# Tuning an antibody against a Streptomyces regulator domain

The target was an LmrA/YxaF-like transcriptional regulator sequence from Streptomyces, possibly one domain of the full protein: MAAAEAFARWRSLVHDKLRSSGISESYAHDLAHTVISAIEGAELAAQVFRSKEPLEIAGKRLARLITLHQ

The starting binder was an antibody Fv: VH: QVQLVQSGAEVKKPGASVKVSCKASGYTFTYYNINWVRQAPGQGLEWMGWISLNSGITNYAQKVQGRVTMTADTSTSTAYMDLRSLRSDDTAVYYCARLIIEDTPDGYIISAVWGQGTTVTVSS VL: DIVMTQTPLSLSVTPGQPASISCKSSQSLLIIPGYTPLYWYLQKPGQPPQLLIYEASNRASGVPDRFSGSGSGTDFTLKISRVEAEDVGIYYCMQDFQSPKTFGQGTKVEIK

Predicted complex (target, then binder):
Amino acid sequence: MAAAEAFARWRSLVHDKLRSSGISESYAHDLAHTVISAIEGAELAAQVFRSKEPLEIAGKRLARLITLHQ
Amino acid sequence: QVQLVQSGAEVKKPGASVKVSCKASGYTFTYYNINWVRQAPGQGLEWMGWISLNSGITNYAQKVQGRVTMTADTSTSTAYMDLRSLRSDDTAVYYCARLIIEDTPDGYIISAVWGQGTTVTVSS
Amino acid sequence: DIVMTQTPLSLSVTPGQPASISCKSSQSLLIIPGYTPLYWYLQKPGQPPQLLIYEASNRASGVPDRFSGSGSGTDFTLKISRVEAEDVGIYYCMQDFQSPKTFGQGTKVEIK
Repeated sequence: MAAAEAFARWRSLVHDKLRSSGISESYAHDLAHTVISAIEGAELAAQVFRSKEPLEIAGKRLARLITLHQ
Repeated sequence: QVQLVQSGAEVKKPGASVKVSCKASGYTFTYYNINWVRQAPGQGLEWMGWISLNSGITNYAQKVQGRVTMTADTSTSTAYMDLRSLRSDDTAVYYCARLIIEDTPDGYIISAVWGQGTTVTVSS
Repeated sequence: DIVMTQTPLSLSVTPGQPASISCKSSQSLLIIPGYTPLYWYLQKPGQPPQLLIYEASNRASGVPDRFSGSGSGTDFTLKISRVEAEDVGIYYCMQDFQSPKTFGQGTKVEIK
């Protein structure tokens, strides 16, 4: 349950950041879910491969995605 | 490359309005936000707002609420900031800016572009 | 609004010596791992600001490697390892975590 709370918090932060950058509500909703799903996948990959690299790559590329229209 | 070119200096009396233009080139104008930032003489930077040409939404700082309108003309790739009911403390250099830009297809070249600034002086 | 507090507000530095500028935000700027929208700009005399550091620790294109950014959460630092004459100007941190975007007060760096 702590992991679910952390992901929900991150999803809200991403959603709010996208909204404050001029992204429509429906697009911000979908994109925030996509971003968090990518992070969840990267954390699993990091555990499976015993490497921080998947999460580092995801963070870097997702930062670009979140800022795409700035 | 990416360039923002602003209109010339303005001298106004209190109560008047000013409209500053910002002509963009070197990128797809309708894909990105234009921010407006001002700087009073000897003072720091103050964000005023942005206009999103992608969604048509504007966002204004509360300090200028009700007095500012940000618009754009996509046929000329020009953004505008209209500030009304001018006061002496609106005296400042006004900048348009893209505060962060990704300049290459690989996404690893990051920069910013600011217009040259437009001095607006409000005095009796 | 997120308040950005810079210290010191003024620095006088002998050429070739290091300089360090602190920026503290009134709340955490972390969005997700890898994304903290904290930016450093330099405004040289008579010029518009220019981007030095994006997302706390990354140098913008063309910025010399003597500039480095660090920090997380609420506490951020810009360091200049060896100050040169061309580094004179006012340094600003800015947060883009939420609207309105806010800048620190500025840190004036000058050569003594």

Numbering is sequential along each chain. Antibody residues carry a VH or VL label, and all others belong to the target. Every structure and binding outcome here came from computation, and none was measured.

The site had three parts. CDR-L1 lay against a largely hydrophobic helical surface including W10, L13, V14, I39, L62 and I66. The basic residues K17, K60 and R64 bordered that surface. CDR-H1 and CDR-H2 met the stretch from S20 to G22 and the target's tail, H69 and Q70.

## The basic rim and hydrophobic patch

Round 1 tried VL D96A, which scored far below the starting design. In CDR-L3, the aspartate had formed a salt bridge with target K17, while its backbone hydrogen-bonded to the same lysine. With alanine, the complex could not be modelled reliably. A methyl group offers nothing to a positive charge, so the lost ion pair was the likely cause.

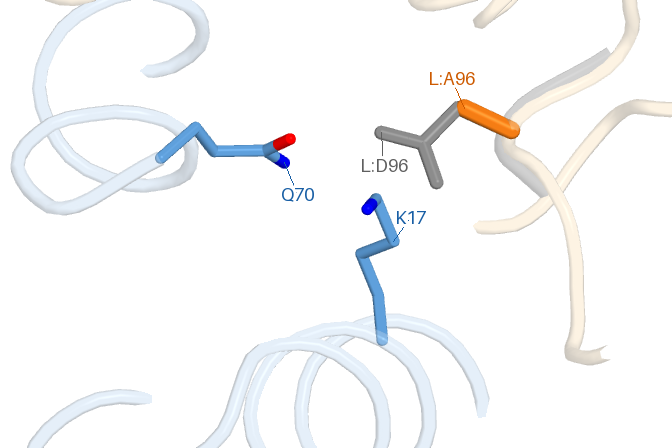
VL D96A is overlaid on the earlier pose near K17 and Q70, with the old side chain gray, the new one orange and target residues blue. Each close-up shows one of several predicted models, with close polar atoms joined by dashes; the text goes by what most predictions agree on, which may be fewer bonds.

Round 2 combined VH Y108W + VL E55F + VL Q98S and ranked lower than the start. In CDR-H3, the tryptophan kept the tyrosine's contact with K60 and also reached R64. In CDR-L2, the phenylalanine rested on A63, giving up the glutamate's salt bridge to R64. Neither residue at VL 98 made lasting contact. Elsewhere some packing appeared, but VH Y31, VH W50 and VH S55 lost hydrogen bonds. Trading polar bonds for packing may have suited this surface poorly, though no single mutation could be blamed.

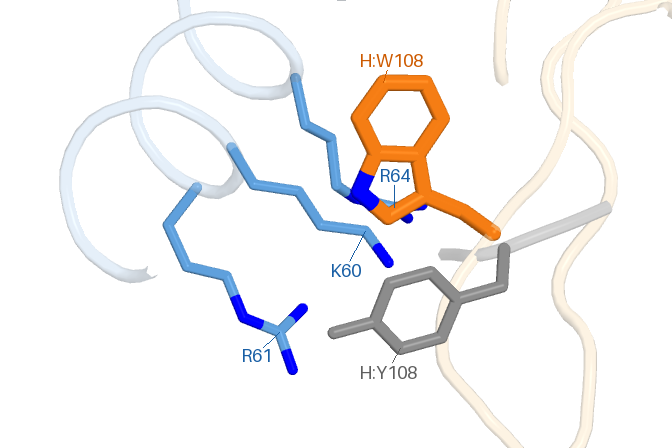
VH Y108W is shown with target K60, R61 and R64.

In round 3, VH N33R + VL I32K + VL Q98K was strongly disfavored by the calculation. VH N33 had hydrogen-bonded to the S21 backbone, VL I32 had nestled among W10, I39 and L62, and VL Q98 had no steady partner. No dependable pose emerged. Placing lysine in a hydrophobic pocket was a plausible problem, as was adding three positive charges opposite an already basic site.

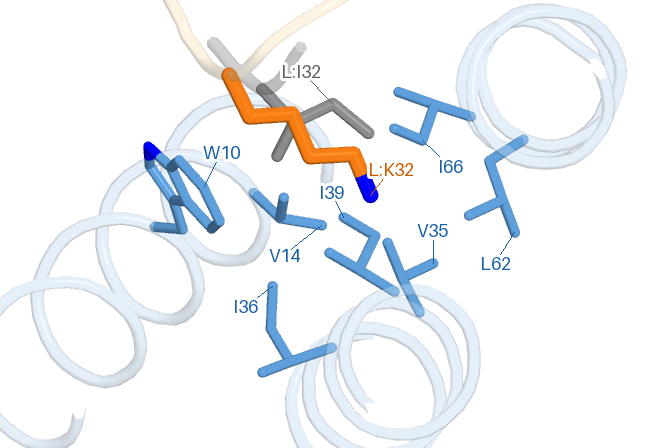
VL I32K is laid onto the earlier pose among target W10, V14, V35, I36, I39, L62 and I66.

VL I31S, in round 4, was predicted to be very harmful. This CDR-L1 isoleucine had covered L13 and V14, and the serine variant found no convincing placement. Small, polar serine probably could not reproduce isoleucine's fit against those nonpolar side chains. The starting sequence remained the working design.

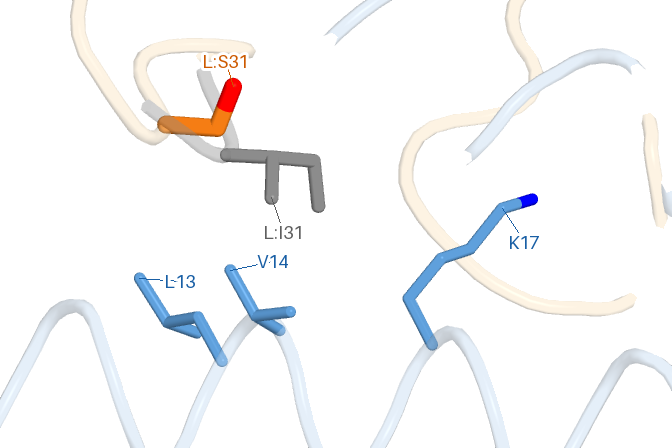
VL I31S appears beside target L13, V14 and K17.

## CDR-H2 beside G22

Round 5 made VH I57L, which scored above the start and became the working design. The isoleucine had only grazed G22, and the leucine grazed both R19 and G22. Moving a side-chain branch may have eased the fit at this edge, but such light contacts did not really explain the gain.

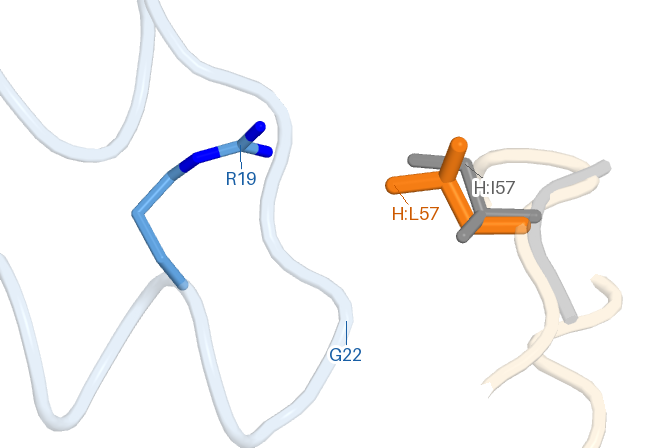
VH I57L is shown near target R19 and G22.

## CDR-L1 and its neighbors on the helices

Round 6 paired VL Y35H + VL S99E and ranked far lower than the working design. The tyrosine had lain across K17, A63, I66 and T67, while the serine had skimmed S20. The variant docked differently, with the histidine against target Y27 and hydrogen-bonded to target D30, and the glutamate paired with R19. Those bonds belonged to another arrangement, so they were no simple addition to the old interface. Losing the tyrosine's broad contact may have allowed the shift.

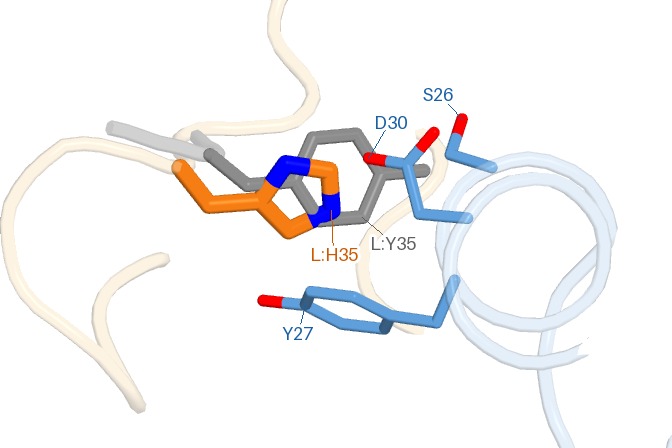
VL Y35H is shown with target S26, Y27 and D30, with the old binder laid onto the new pose.

In round 7, VH Y108D + VL L30F + VL G34S was favored by the calculation, and all three mutations were kept. VH D108 replaced packing against K60 with a salt bridge. VL F30 settled against W10, where the leucine had only brushed L13. VL S34 packed against G59 and hydrogen-bonded to its backbone, firming up the glycine's faint contact. Nearby, VL I32 exchanged L62 for I66, and VL P33 left W10. Each new side chain suited its partner chemically, but their contributions could not be separated.

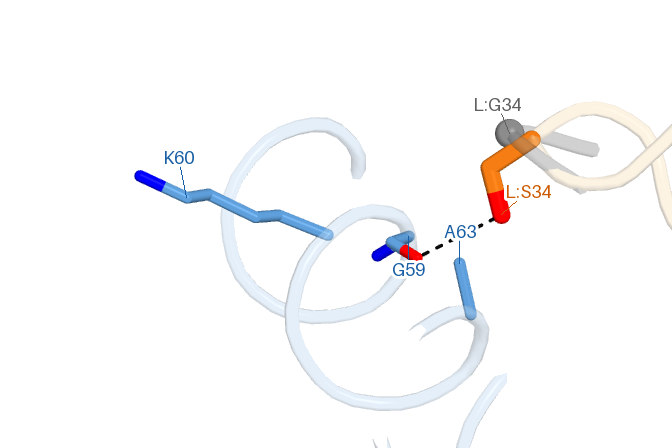
VL G34S appears with target G59, K60 and A63.

Round 8 tested VL Y35R alone, and it scored far below the new working design. The tyrosine had still spanned K17, A63, I66 and T67, whereas arginine gave no trustworthy pose. A flexible, positive side chain was probably a poor substitute for a flat ring between a lysine and a mostly nonpolar helix face.

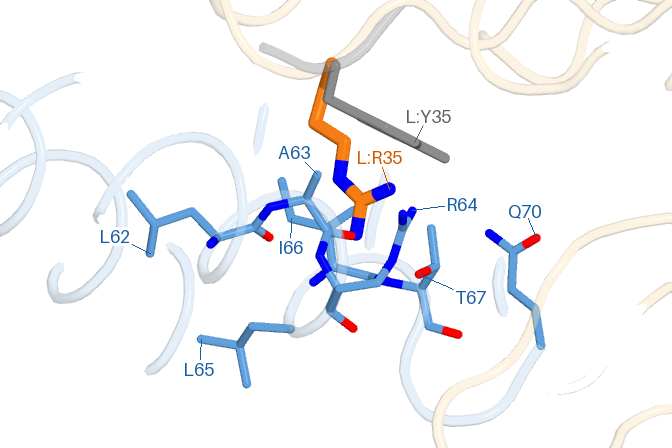
VL Y35R is overlaid on the earlier pose beside target L62, A63, R64, L65, I66, T67 and Q70.

## Around L13, K17 and the target's tail

VH R98K + VL F97L, in round 9, was predicted to be very harmful. The arginine's light touch on Q70 disappeared with lysine. In CDR-L3, the phenylalanine had rested on L13, while leucine only skimmed K17 and S20. Bonding to H69 also changed: VH Y31 lost its backbone hydrogen bond, and VH N33 swapped a backbone-to-backbone bond for another to the H69 backbone. Two conservative-looking mutations may thus have unsettled the hold on the tail.

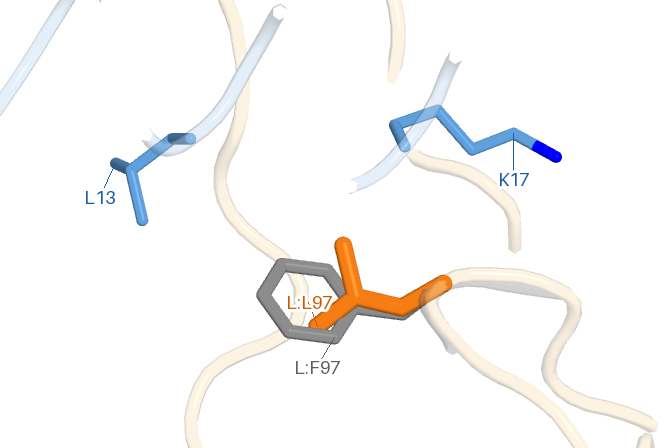
VL F97L is shown beside target L13 and K17.

Round 10 introduced VL I31T, which ranked far lower. In the working design, isoleucine packed against V14 and K17 and made a backbone hydrogen bond to W10. Threonine kept only glancing contacts with W10 and V14. It branches at the same carbon as isoleucine but is shorter and polar, suggesting that branching alone was insufficient.

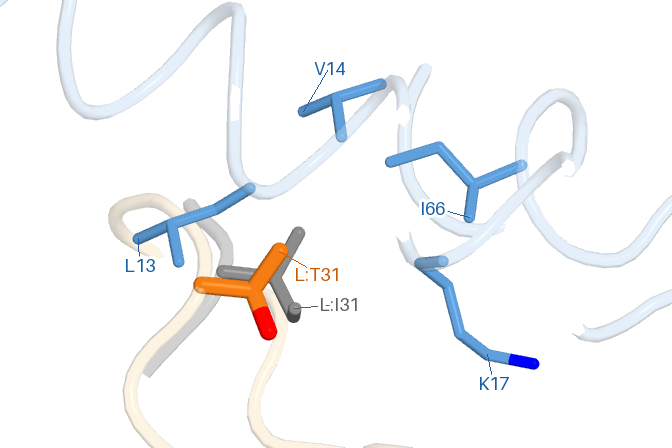
VL I31T appears among target L13, V14, K17 and I66.

Round 11 brought VH R98G + VL Y54P + VL Q98F, a set strongly disfavored by the calculation. The first two mutations removed faint contacts with Q70 and R64, respectively. The phenylalanine lay against D16 and K17, where glutamine had brushed S20. VH N33 gained contacts with Q70 and VH D103 paired with K60, but VH Y31 and VH Y32 lost their hold on the tail. Glycine at the base of CDR-H3 and proline in the VL framework may also have disturbed the loops' support.

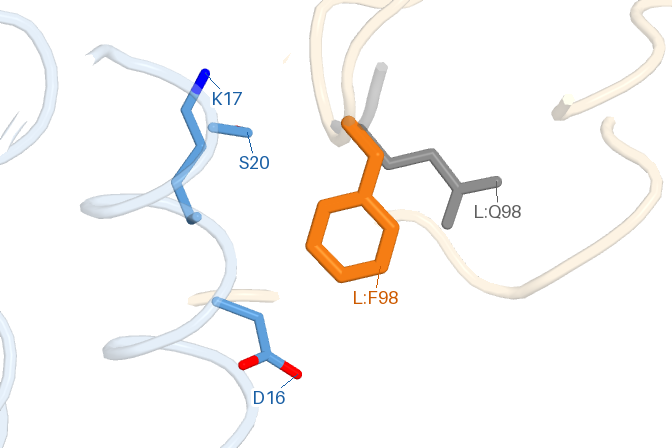
VL Q98F is shown with target D16, K17 and S20.

In round 12, VL F97W scored below the working design. Both rings leaned on L13, so the contacts offered no clear explanation. The larger indole may have been harder to accommodate.

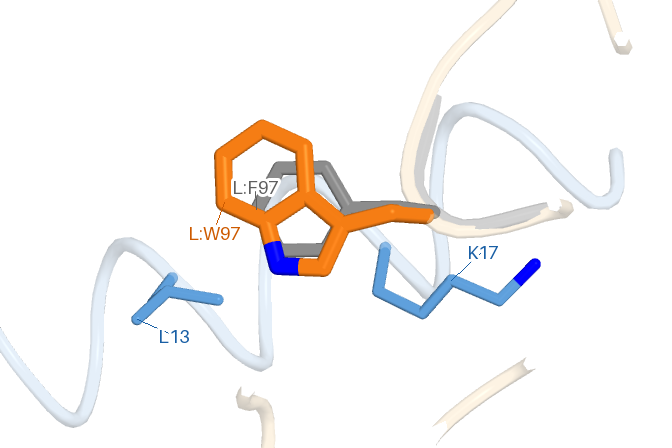
VL F97W appears next to target L13 and K17.

Round 13 changed CDR-L1 with VL I31L + VL S34N + VL Y35L and was predicted to be harmful. VL L31 kept the isoleucine's contacts and added L13 and I66, while VL I32 regained L62. However, VL N34 touched G59 without the serine's hydrogen bond, and VL L35 covered A63, I66 and T67 but missed K17. In CDR-H3, VH D106 lost a backbone hydrogen bond to R61, and VH D108 lost its salt bridge to K60. The added packing apparently did not offset the losses, and the round 7 sequence stayed the working design.

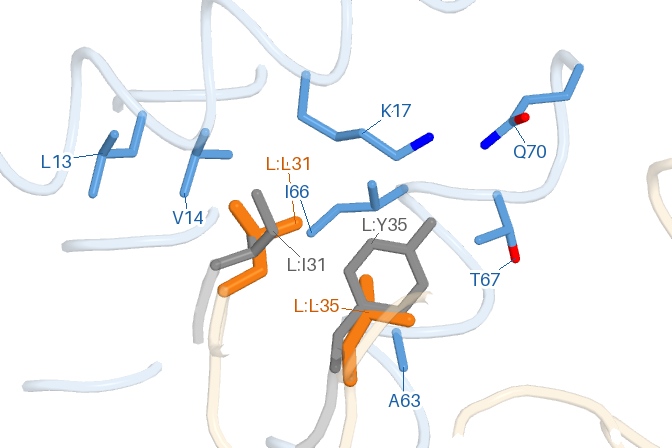
VL I31L + VL Y35L are shown with target L13, V14, K17, A63, I66, T67 and Q70.

## From the S20 turn to W10

Round 14 tried VH W50F + VL F97H, which ranked higher and was carried forward. In CDR-H2, phenylalanine still covered S20, S21 and G22, though it lacked tryptophan's hydrogen bond to the S20 backbone. VL H97 gave up firm packing on L13 for light contacts with L13, K17 and S20, and VL P33 returned to W10. Smaller rings may have let neighboring loops settle, but the direct contacts did not explain the gain, and neither mutation was tested alone.

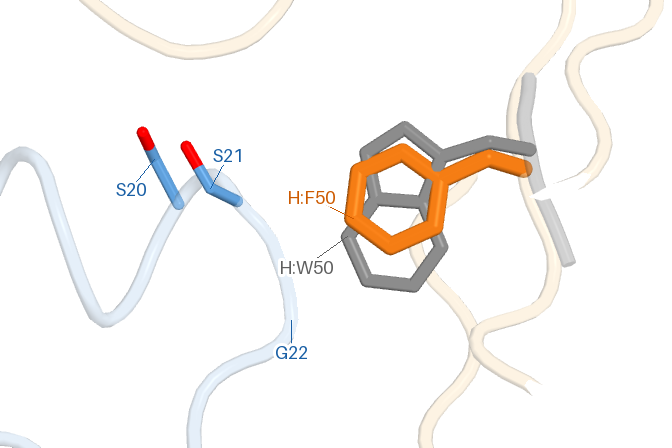
VH W50F is shown against target S20, S21 and G22.

In round 15, VL I31L on its own scored far below the working design. Leucine preserved the backbone bond to W10 and the packing on L13 and K17, and added V14 and I66. Yet VL I32 and VL P33 both came away from W10, and VL S34 lost its hydrogen bond to G59. Leucine's different shape seemed to gain contacts at the expense of the rest of the loop, and it was not kept.

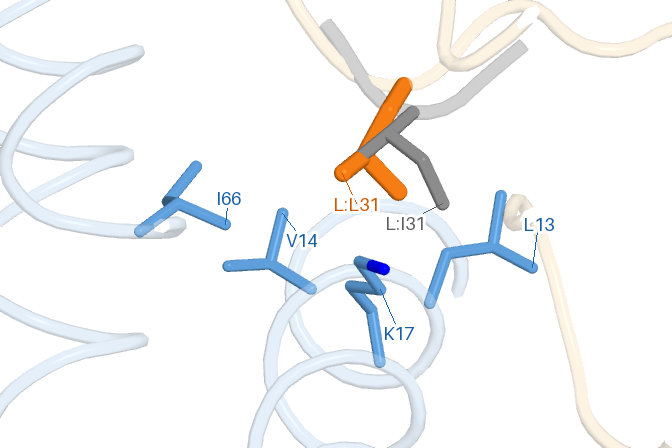
VL I31L appears with target L13, V14, K17 and I66.

## The whole interface

The best design was the one from round 14: VH: QVQLVQSGAEVKKPGASVKVSCKASGYTFTYYNINWVRQAPGQGLEWMGFISLNSGLTNYAQKVQGRVTMTADTSTSTAYMDLRSLRSDDTAVYYCARLIIEDTPDGDIISAVWGQGTTVTVSS VL: DIVMTQTPLSLSVTPGQPASISCKSSQSLFIIPSYTPLYWYLQKPGQPPQLLIYEASNRASGVPDRFSGSGSGTDFTLKISRVEAEDVGIYYCMQDHQSPKTFGQGTKVEIK

It carried VH W50F + VH I57L + VH Y108D + VL L30F + VL G34S + VL F97H. It ranked far higher than the start, with a confidently predicted interface.

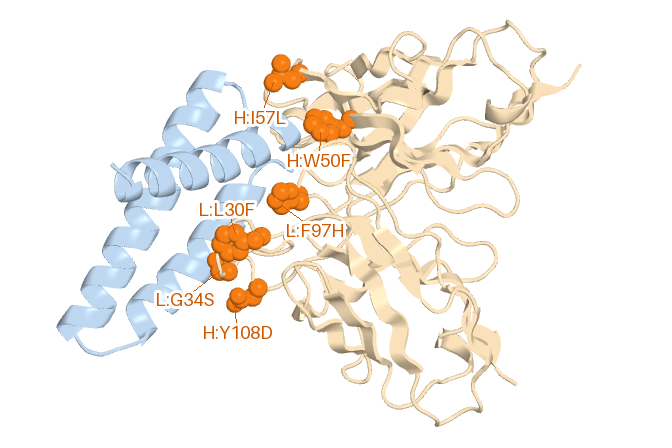
The final complex is shown with the target pale blue, the binder pale orange and side chains that differ from the start as orange spheres.

On the helical patch, the predictions favored a precisely shaped, mostly hydrophobic CDR-L1. That meant isoleucine at VL 31 and VL 32 and tyrosine at VL 35, accompanied in the best design by VL F30 on W10 and a small hydrogen-bonding serine at VL 34. Around the basic rim they favored acids: VL D96 for K17, VL E55 and VH E102 for R64, and VH D108 for K60. Of these acids, only VL D96 was tested in isolation.

At the turn and tail, the favored design offered hydrogen bonds to the target's backbone through VH N33, VH S55 and VH R98, with leucine at VH 57 beside G22. Modest rings at VH 50 and VL 97 were favored as a pair.

The predictions argued against putting positive charges on the hydrophobic patch, removing the acid facing K17, enlarging VL 97 to tryptophan, or replacing VL I31 even with leucine. Extra packing at one position was generally disfavored when it came with lost hydrogen bonds and salt bridges elsewhere.